Client: The target is the IrrE protein: MFNMCSFVLDLINSHGSNEPRYIASKLNIKVIYKPLPACVSGVMIKPEIKKAIIINSRLSRRQQRMALAHQLGHIFLHKDYDLFKEIDADLRTKLEHDADTFAHTLLNKGVYHE

The starting nanobody, numbered sequentially along its chain, is: QVQLQESGGGLVQPGGSLRLSCAASGFTFFDDSMNWVRQAPGEGREWVSSITSGTGLKYYADSVKGRFTIARDNVKNTLYLLMDSLKSDDTAVYYCARRDSSSGSSRGGYDSWGQGTQVTVSS

The predicted pose of the binder on its target:
């Protein structure tokens, strides 16, 4: 059975940090801060050569950190999915929930109470 | 060429169980998420369950959660759906489907599926 806390702890140990920007840099993922609509915290784009993540620059620093951690959740858990393509609504809701759980667990250094 | 072939459907009474199988060939099975989708007569396709590749995360539609179990065997290139506590509402053709990973396609997210296997739950 998959355990989010164990998964995240192993990831922190292997990268040496729980900091989302540090992990993104170790994965060679470009992080770009730009103004986005209020309902959008961040979005991942997949250019032909490497991934990039755009974070809403209008968010607080804490919210930006959470948004980046959420996008990393998709990278580690949902590599099989192109989230810009049409995805069944019920499935998308569940993918987003797991990415959110990943993000909270990462920022709490592998400890998350569900 | 990608080929997906479902089997294991049949007629069963409410409360019964079935195991569906999907034999896969023509692609690197363990690299892709795999999916079950069903279609009842006169209705659109309904997502049922998915399993991711690397992490093996399992996702279920609310209507089947707790009753169905998805599994994959990467040695045999076979996807399974174990169905327990079947209800008449589960009557449908069940398809095994591969999700489109190409950046140029937008065909509803699935690029390959089989012919389907009929599941009929009758009282």
């Amino acid at each position: 059975m998959f355990n989010m806390c164990s998964f995240v702890l192993d990831l922190i140990n292997s990268h040496g940090s729980n900091e989302p920007r540090y992990i993104a840099s170790k994965l060679n993922i470009k992080v770009i801060y730009k103004p986005l609509p209020a309902c959008v915290s961040g979005v991942m784009i997949k250019p032909e050569i490497k991934k990039a993540i755009i974070i809403n620059s209008r968010l607080s620093r804490r919210q930006q950190r959470m948004a980046l951690a959420h996008q990393l959740g998709h990278i580690f858990l949902h590599k099989d999915y192109d989230l810009f393509k049409e995805i069944d609504a019920d499935l998308r809701t569940k993918l987003e929930h797991d990415a959110d759980t990943f993000a909270h667990t990462l920022l709490n250094k592998g400890v998350y109470h569900e | 060429q990608v080929q997906l072939q479902e089997s294991g459907g049949g007629l069963v009474q409410p409360g019964g169980s079935l195991r569906l199988s999907c034999a896969a060939s023509g692609f690197t099975f363990f690299d892709d998420s795999m999916n079950w989708v069903r279609q009842a007569p006169g209705e659109g396709r309904e997502w049922v369950s998915s399993i991711t590749s690397g992490t093996g995360l399992k996702y279920y539609a609310d209507s089947v959660k707790g009753r169905f179990t998805i599994a994959r065997d990467n040695v045999k290139n076979t996807l399974y759906l174990l169905m327990d506590s079947l209800k008449s509402d589960d009557t449908a053709v069940y398809y095994c489907a591969r999700r489109d990973s190409s950046s140029g396609s937008s065909r509803g997210g699935y690029d390959s599926w089989g012919q389907g296997t009929q599941v009929t739950v009758s009282s």

Consultant: Every structure and binding outcome here is a computational prediction, not a measurement.

Client: How does D31W+R99S+D100Y+Y110F in the binder change affinity for the target?

Consultant: It probably lowers it sharply. In the binder's CDR3, R99 and D100 form salt bridges with target D88 and K85 respectively, and Y110 hydrogen-bonds to target D88. The swaps remove both charges and the hydroxyl, while binder D31 only grazes target D80 to begin with. The variant has no reliable pose, so blaming those lost polar groups is an inference.

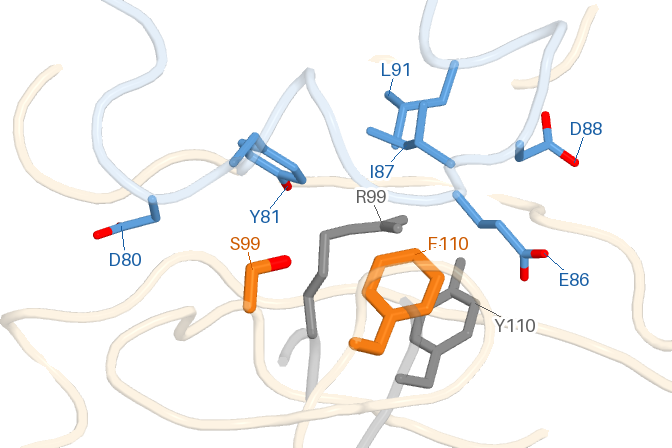
R99S and Y110F near target Y81 and D88, with old side chains gray, new ones orange and target residues blue. Dashes in these pictures mark polar contacts in a single prediction; the discussion ignores those that don't recur across predictions.

Client: Assess whether F30E+S33D+T52L+S101R damages binding.

Consultant: It doesn't; predicted binding improves, and this becomes the running best. Binder R101 gains a salt bridge with target D80, and L52 in CDR2 rests against target H78, where threonine made only glancing contacts nearby. Binder E30 and D33 have no steady partner, and S53 loses its hydrogen bonds to target D80. The new bridge or the leucine may help, but neither is isolated.

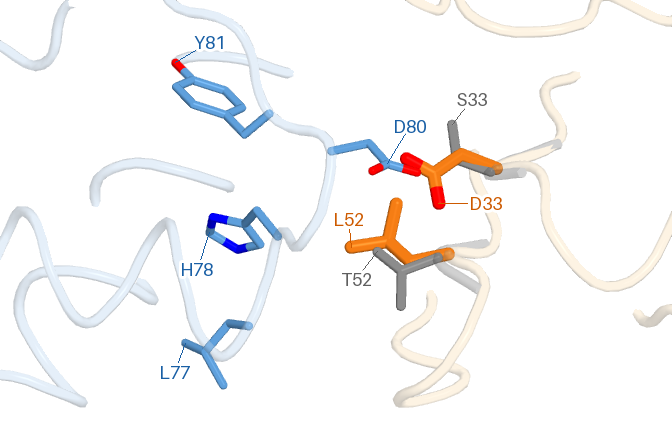
T52L and S33D near target L77, H78, D80 and Y81.

Client: Summarise the binding consequence of D32N+T55P+D111A.

Consultant: Predicted binding is about the same, so the running best stays. Binder P55 sits more snugly than threonine against a hydrophobic patch, target F2, F7 and L77, while positions 32 and 111 stay out of contact. Binder R101 also approaches the like charge of target K79, which might offset the packing.

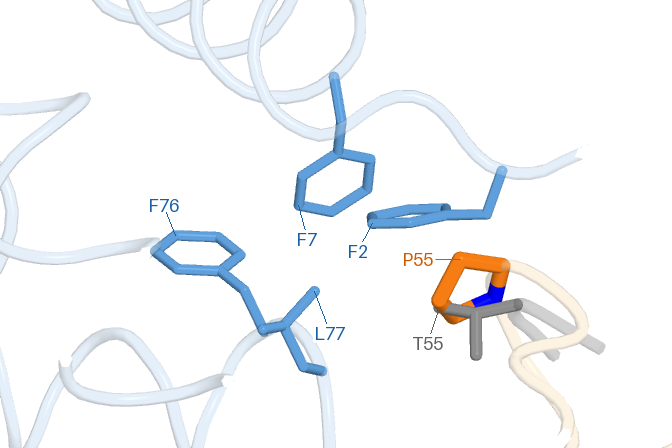
T55P beside target F2, F7, F76 and L77.

Client: What consequence does D32N+G108S have for binding?

Consultant: Modelled binding becomes stronger, and both swaps carry forward. Binder N32 only brushes target D80, and S108, much like the glycine, just skims the target loop at K85 and E86. The benefit may be indirect: binder N35 gains a hydrogen bond to target Y81, R99 gains one to the target's E86 backbone, and D33 settles against target D80.

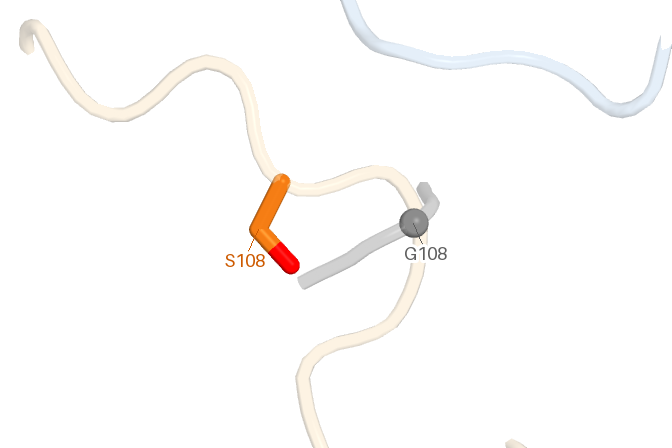
G108S, with the old binder laid onto the new pose.

Client: Describe the binding consequence of D33R+N35M+R101I+G109Y.

Consultant: A large predicted decline. Binder M35 loses the hydrogen bond to target Y81, and I101 still touches target D80 but cannot form a salt bridge. Binder R99 also lets go of target Y81 and E86. New contacts, from binder R33 to target E86 and binder Y109 to target I87, apparently cannot replace that polar network.

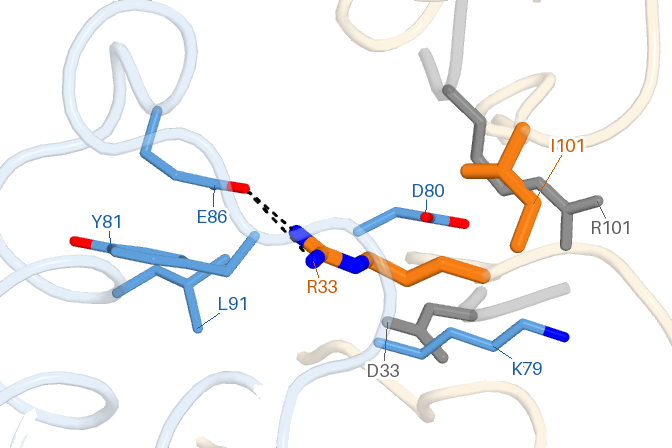
D33R and R101I near target D80, Y81 and E86.

Client: Does D100T+G104Y reduce the binder's affinity?

Consultant: Yes, predicted affinity falls steeply. Binder D100 pairs with the positive charge of target K85, whereas neutral threonine merely grazes target L83. Binder Y104 finds no steady partner, and N35 loses its bond to target Y81. The missing salt bridge is a plausible cause, though replacing a flexible glycine could also disturb CDR3.

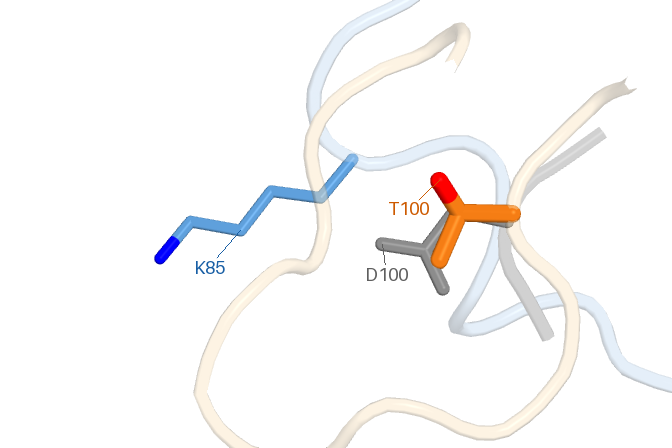
D100T beside target K85.

Client: How does L57W+S108K change affinity?

Consultant: It is expected to lower it greatly. Binder L57 lies against target F2 and L77; tryptophan keeps L77 but trades F2 for M4. Binder K108, like the serine, hardly reaches target K85 and E86. These small contact changes don't explain so large a drop.

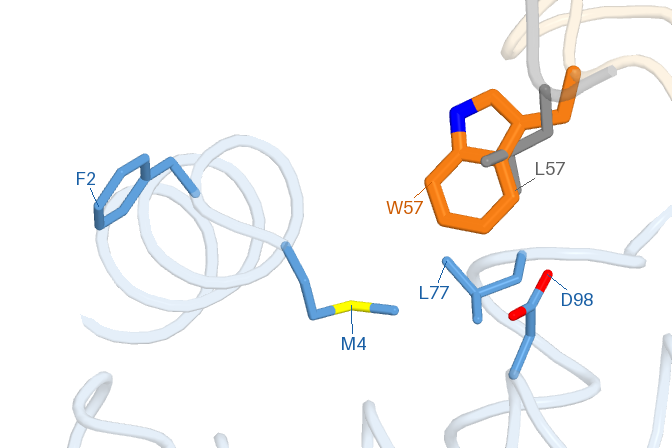
L57W near target F2, M4 and L77.

Client: Assess whether D33I+N35W+L52V damages binding.

Consultant: It does; computed binding suffers badly. All three binder positions contact target Y81 in the running best. In the variant the pose shifts and all three meet target F84 instead, with the hydrogen bonds from binder 33 and 35 gone. Added hydrophobic contact seems a poor substitute for the polar fit around target D80 and Y81.

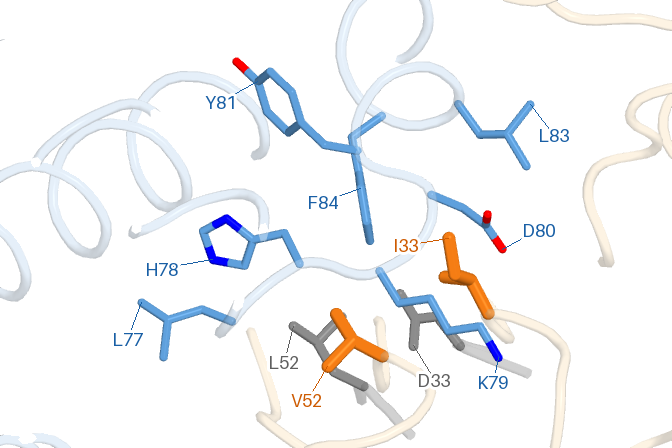
D33I and L52V near target D80, Y81 and F84.

Client: Summarise what Y59W+D100Y does to binding.

Consultant: Much reduced binding is predicted, with no dependable pose. Binder Y59 in CDR2 hydrogen-bonds to target H78 and D98 while lying along the target helix at L91, K94 and L95. Tryptophan is bulkier and lacks the hydroxyl, and D100Y removes the charge facing target K85. Either swap could be responsible.

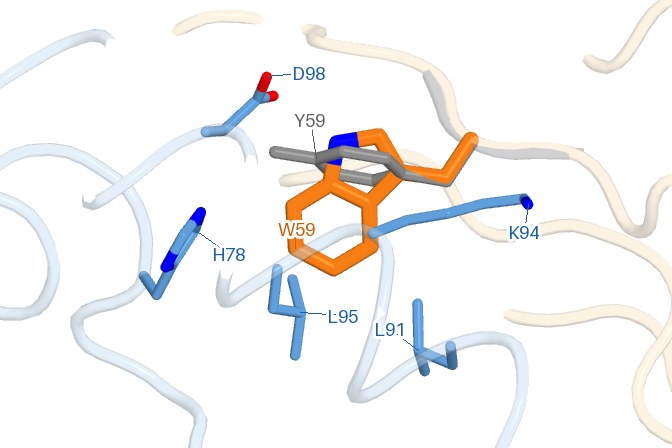
Y59W laid onto the earlier design's pose, near target H78, L91, K94, L95 and D98.

Client: What consequence does D33S+R101S have for binding?

Consultant: Essentially none is predicted, and the running best stays. Binder 101 loses its salt bridge to target D80, but S33 replaces an acid close to that aspartate with a hydrogen bond donor. The effects may cancel, and the backbone of binder G104 also gains a bond to target K85.

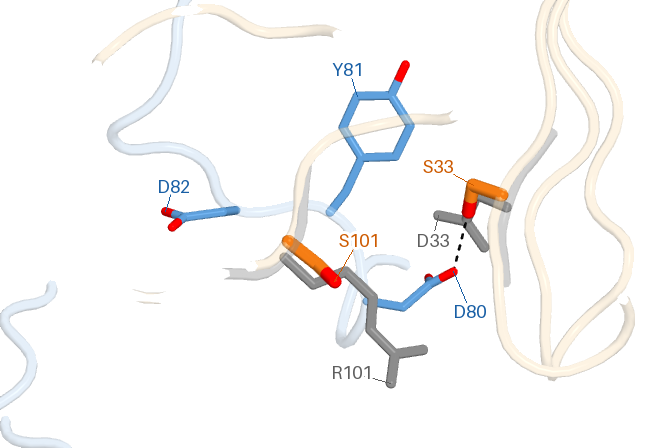
D33S and R101S near target D80, Y81 and D82.

Client: Describe the effect of R99L+S102R+R107H+G109A briefly.

Consultant: A steep computed decline. Binder L99 keeps contact with target Y81 but loses arginine's hydrogen bond to the target's E86 backbone. Binder R102 loses the bond to target K85, and H107 those to the target backbone at F84 and E86. Although binder A109 reaches target I87, CDR3 seems to lose much of its hold on this loop.

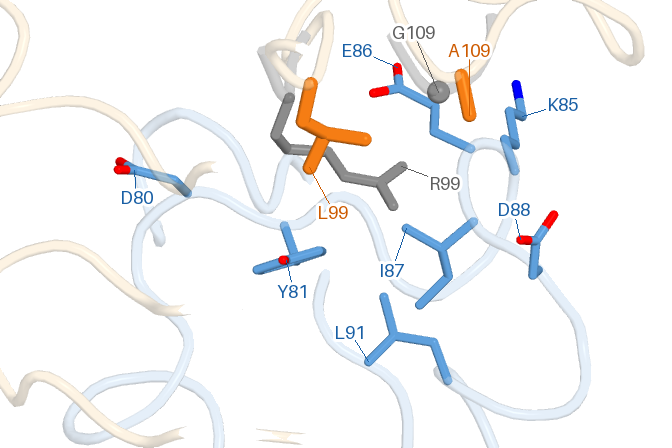
R99L and G109A near target Y81, K85, E86 and I87.

Client: Does E30F+D33S+L52I+S108G reduce affinity?

Consultant: No, predicted affinity seems steady, and the swaps aren't kept. Binder I52 touches target Y81 as leucine does, S33 adds a hydrogen bond to target D80, and position 30 stays out of contact. Position 108 remains marginal, though binder S106 and R107 each lose a bond to the target loop. These modest changes appear tolerable together.

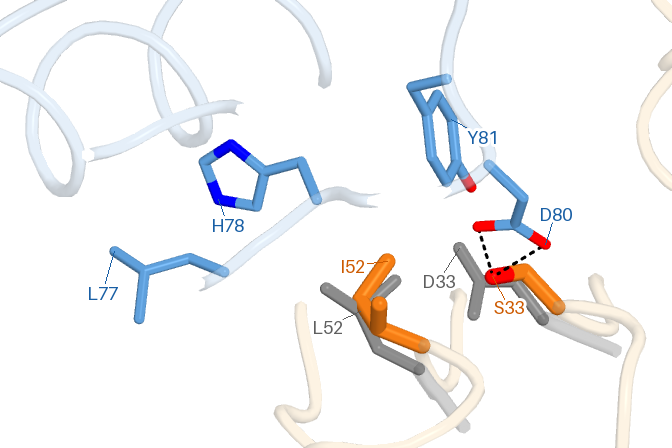
D33S and L52I near target H78, D80 and Y81.

Client: How does S53Y+T55V+S108T+Y110N change affinity?

Consultant: It probably lowers it. Binder Y53 gains packing and a hydrogen bond at target D80, but V55 loses target F2, T108 makes no steady contact, and N110 loses tyrosine's bond to target D88. Binder D33 and N35 also disengage from target Y81. The losses seem to outweigh the gain, with no single swap clearly at fault.

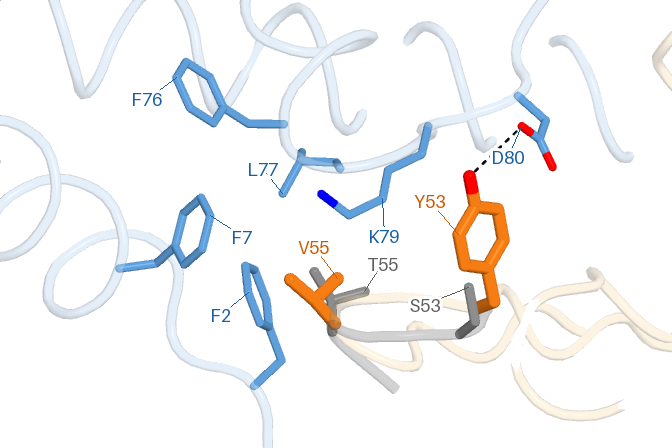
T55V and S53Y near target F2, F7, K79 and D80.

Client: Assess whether G54V+T55P+G104S damages binding.

Consultant: It doesn't; modelled binding improves, giving a new running best. Where glycine had no steady contact, binder V54 covers target F2, F7 and L77, a natural match for a nonpolar side chain, while P55 recedes from that patch. The backbone of binder S104 bonds to target K85. Both gains may contribute. Binder Y110 loses its bond to target D88, which suggests that bond is dispensable.

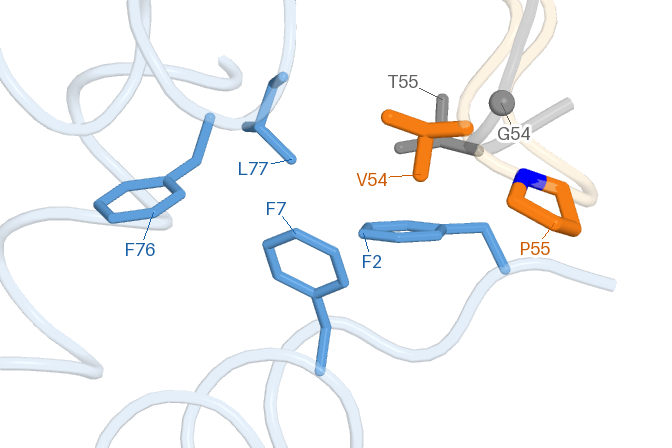
G54V and T55P beside target F2, F7, F76 and L77.

Client: Summarise the binding consequence of N32A+D33K+S50F.

Consultant: Predicted binding is greatly reduced. Binder K33 only skims target D80 despite its opposite charge, losing the backbone hydrogen bond there, and A32 is out of contact. Binder F50 presses against target Y81, L91 and L95 where serine hardly reached, but N35 loses its bond to target Y81. The added ring may crowd that site.

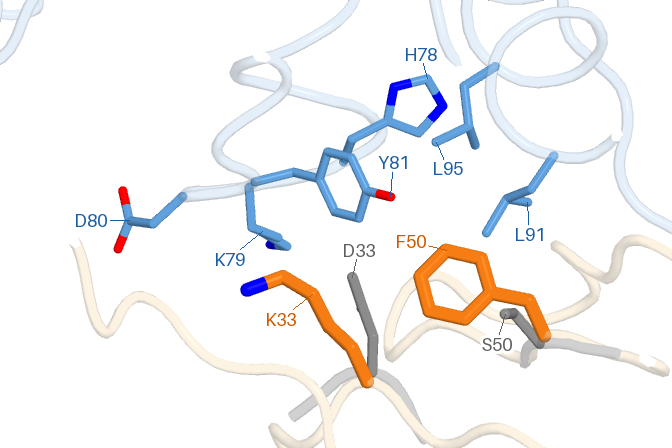
D33K and S50F near target D80, Y81, L91 and L95.

Client: What consequence does D33N+N35F have for binding?

Consultant: Binding is expected to become weaker. Both binder residues now meet target F84, giving up their hydrogen bonds to target D80 and Y81. Phenylalanine also reaches target L91, but its side chain cannot hydrogen-bond. This resembles the methionine and tryptophan variants at binder 35, although position 33 changes alongside it every time.

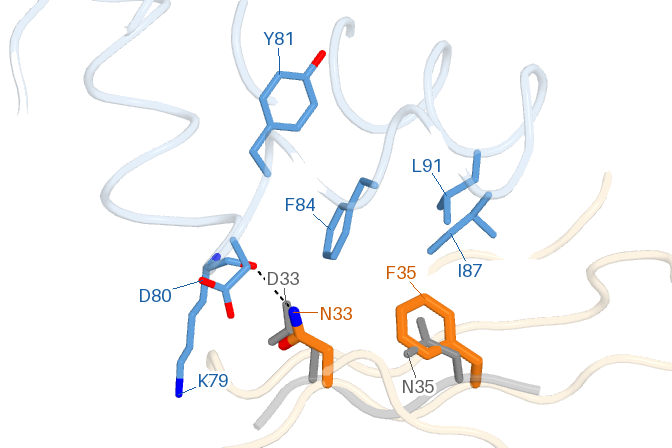
D33N and N35F near target D80, Y81, F84 and L91.

Client: Describe the effect of Y59F+R99Q+R101E in a phrase.

Consultant: A severe predicted decline. Binder F59 lacks the hydroxyl that bonds to target H78 and D98. Binder Q99 shortens a side chain spanning target D80, Y81 and E86, and E101 puts an acid where arginine paired with target D80. Each could hurt, but there is no trustworthy pose to show which does.

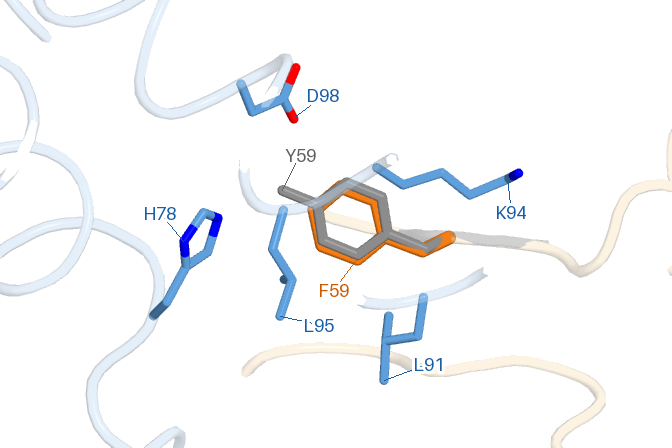
Y59F laid onto the earlier design's pose, near target H78, L91 and D98.

Client: Does Y59Q+R107V reduce affinity?

Consultant: Yes, computed affinity drops heavily. Glutamine at binder 59 can hydrogen-bond but has no ring to lay along the target helix. Valine at binder 107 may disturb the bonds to the target backbone at F84 and E86. Both ideas rest on the old contacts, since the variant's placement is uncertain.

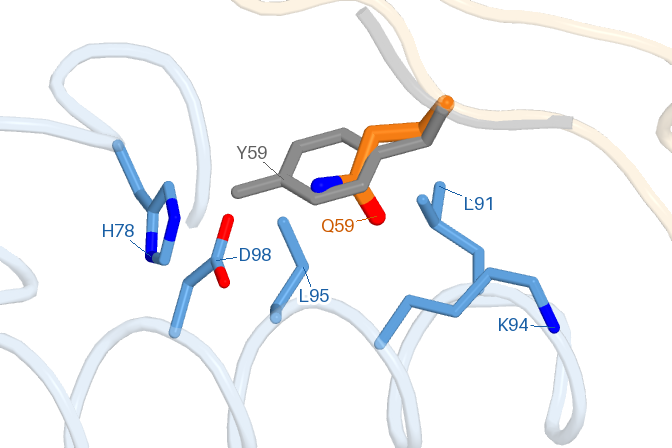
Y59Q laid onto the earlier design's pose, near target L91, K94 and L95.

Client: How does Y59D+S104N+S108M change affinity?

Consultant: It probably lowers it a great deal, and no reliable pose emerges. Aspartate at binder 59 removes the ring and could repel target D98. Binder S104 bonds to target K85 through its backbone and S108 is peripheral, so position 59 is the likeliest cause, though it isn't isolated.

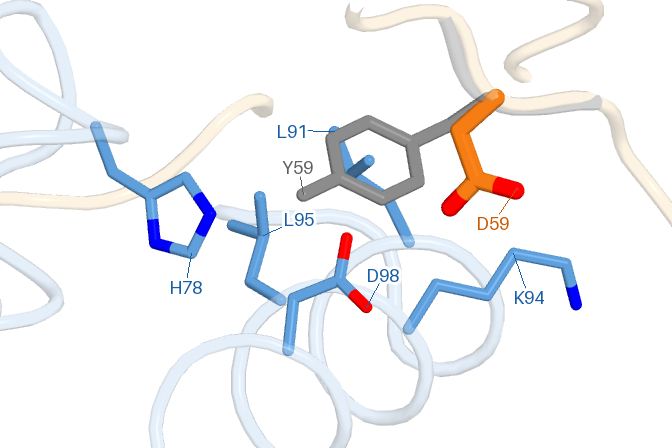
Y59D laid onto the earlier design's pose, near target H78, K94 and D98.

Client: Which design comes out best overall?

Consultant: The one combining F30E+S33D+T52L+S101R, D32N+G108S and G54V+T55P+G104S. It is predicted to bind far better than the start, with a confidently modelled interface.

Its sequence is: QVQLQESGGGLVQPGGSLRLSCAASGFTFEDNDMNWVRQAPGEGREWVSSILSVPGLKYYADSVKGRFTIARDNVKNTLYLLMDSLKSDDTAVYYCARRDRSSSSSRSGYDSWGQGTQVTVSS

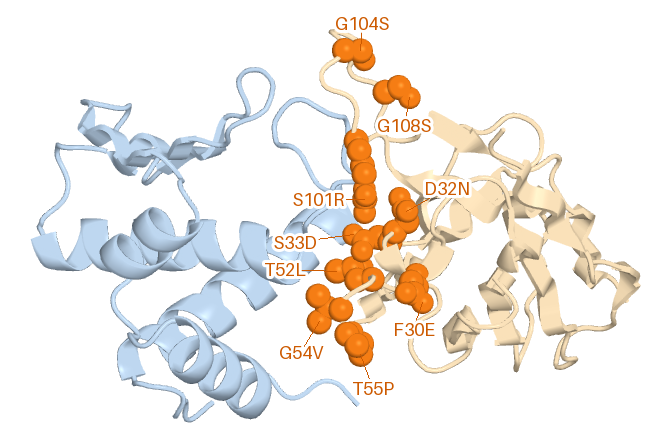
The whole final complex, target pale blue and binder pale orange, with side chains that differ from the start as orange spheres.

Client: What does this target want from a binder?

Consultant: Since the swaps come in groups, individual roles are inferred. Along the target helix, the predictions favor tyrosine at binder 59, with its ring on target L91, K94 and L95 and its hydroxyl at H78 and D98. Binder framework residues W47 and D62, never varied, add packing and a salt bridge to target K94. The target's F2, F7 and L77 patch suits moderately sized hydrophobic residues, binder V54 and L57, with leucine or isoleucine nearby at 52.

The target loop from D80 to E86 favors polar partners: binder N35 for target Y81, binder D100 for target K85, and binder R99 and R107 for the loop's backbone. Target D80 accepts either binder D33 with R101 or serines at both positions.

The predictions disfavor replacing binder Y59, removing the charges at 99 and 100, putting long basic residues at 33, or adding hydrophobic bulk at 35, 50 or 57. Extra packing appears to help on the hydrophobic patch, but not where it displaces hydrogen bonds around target Y81.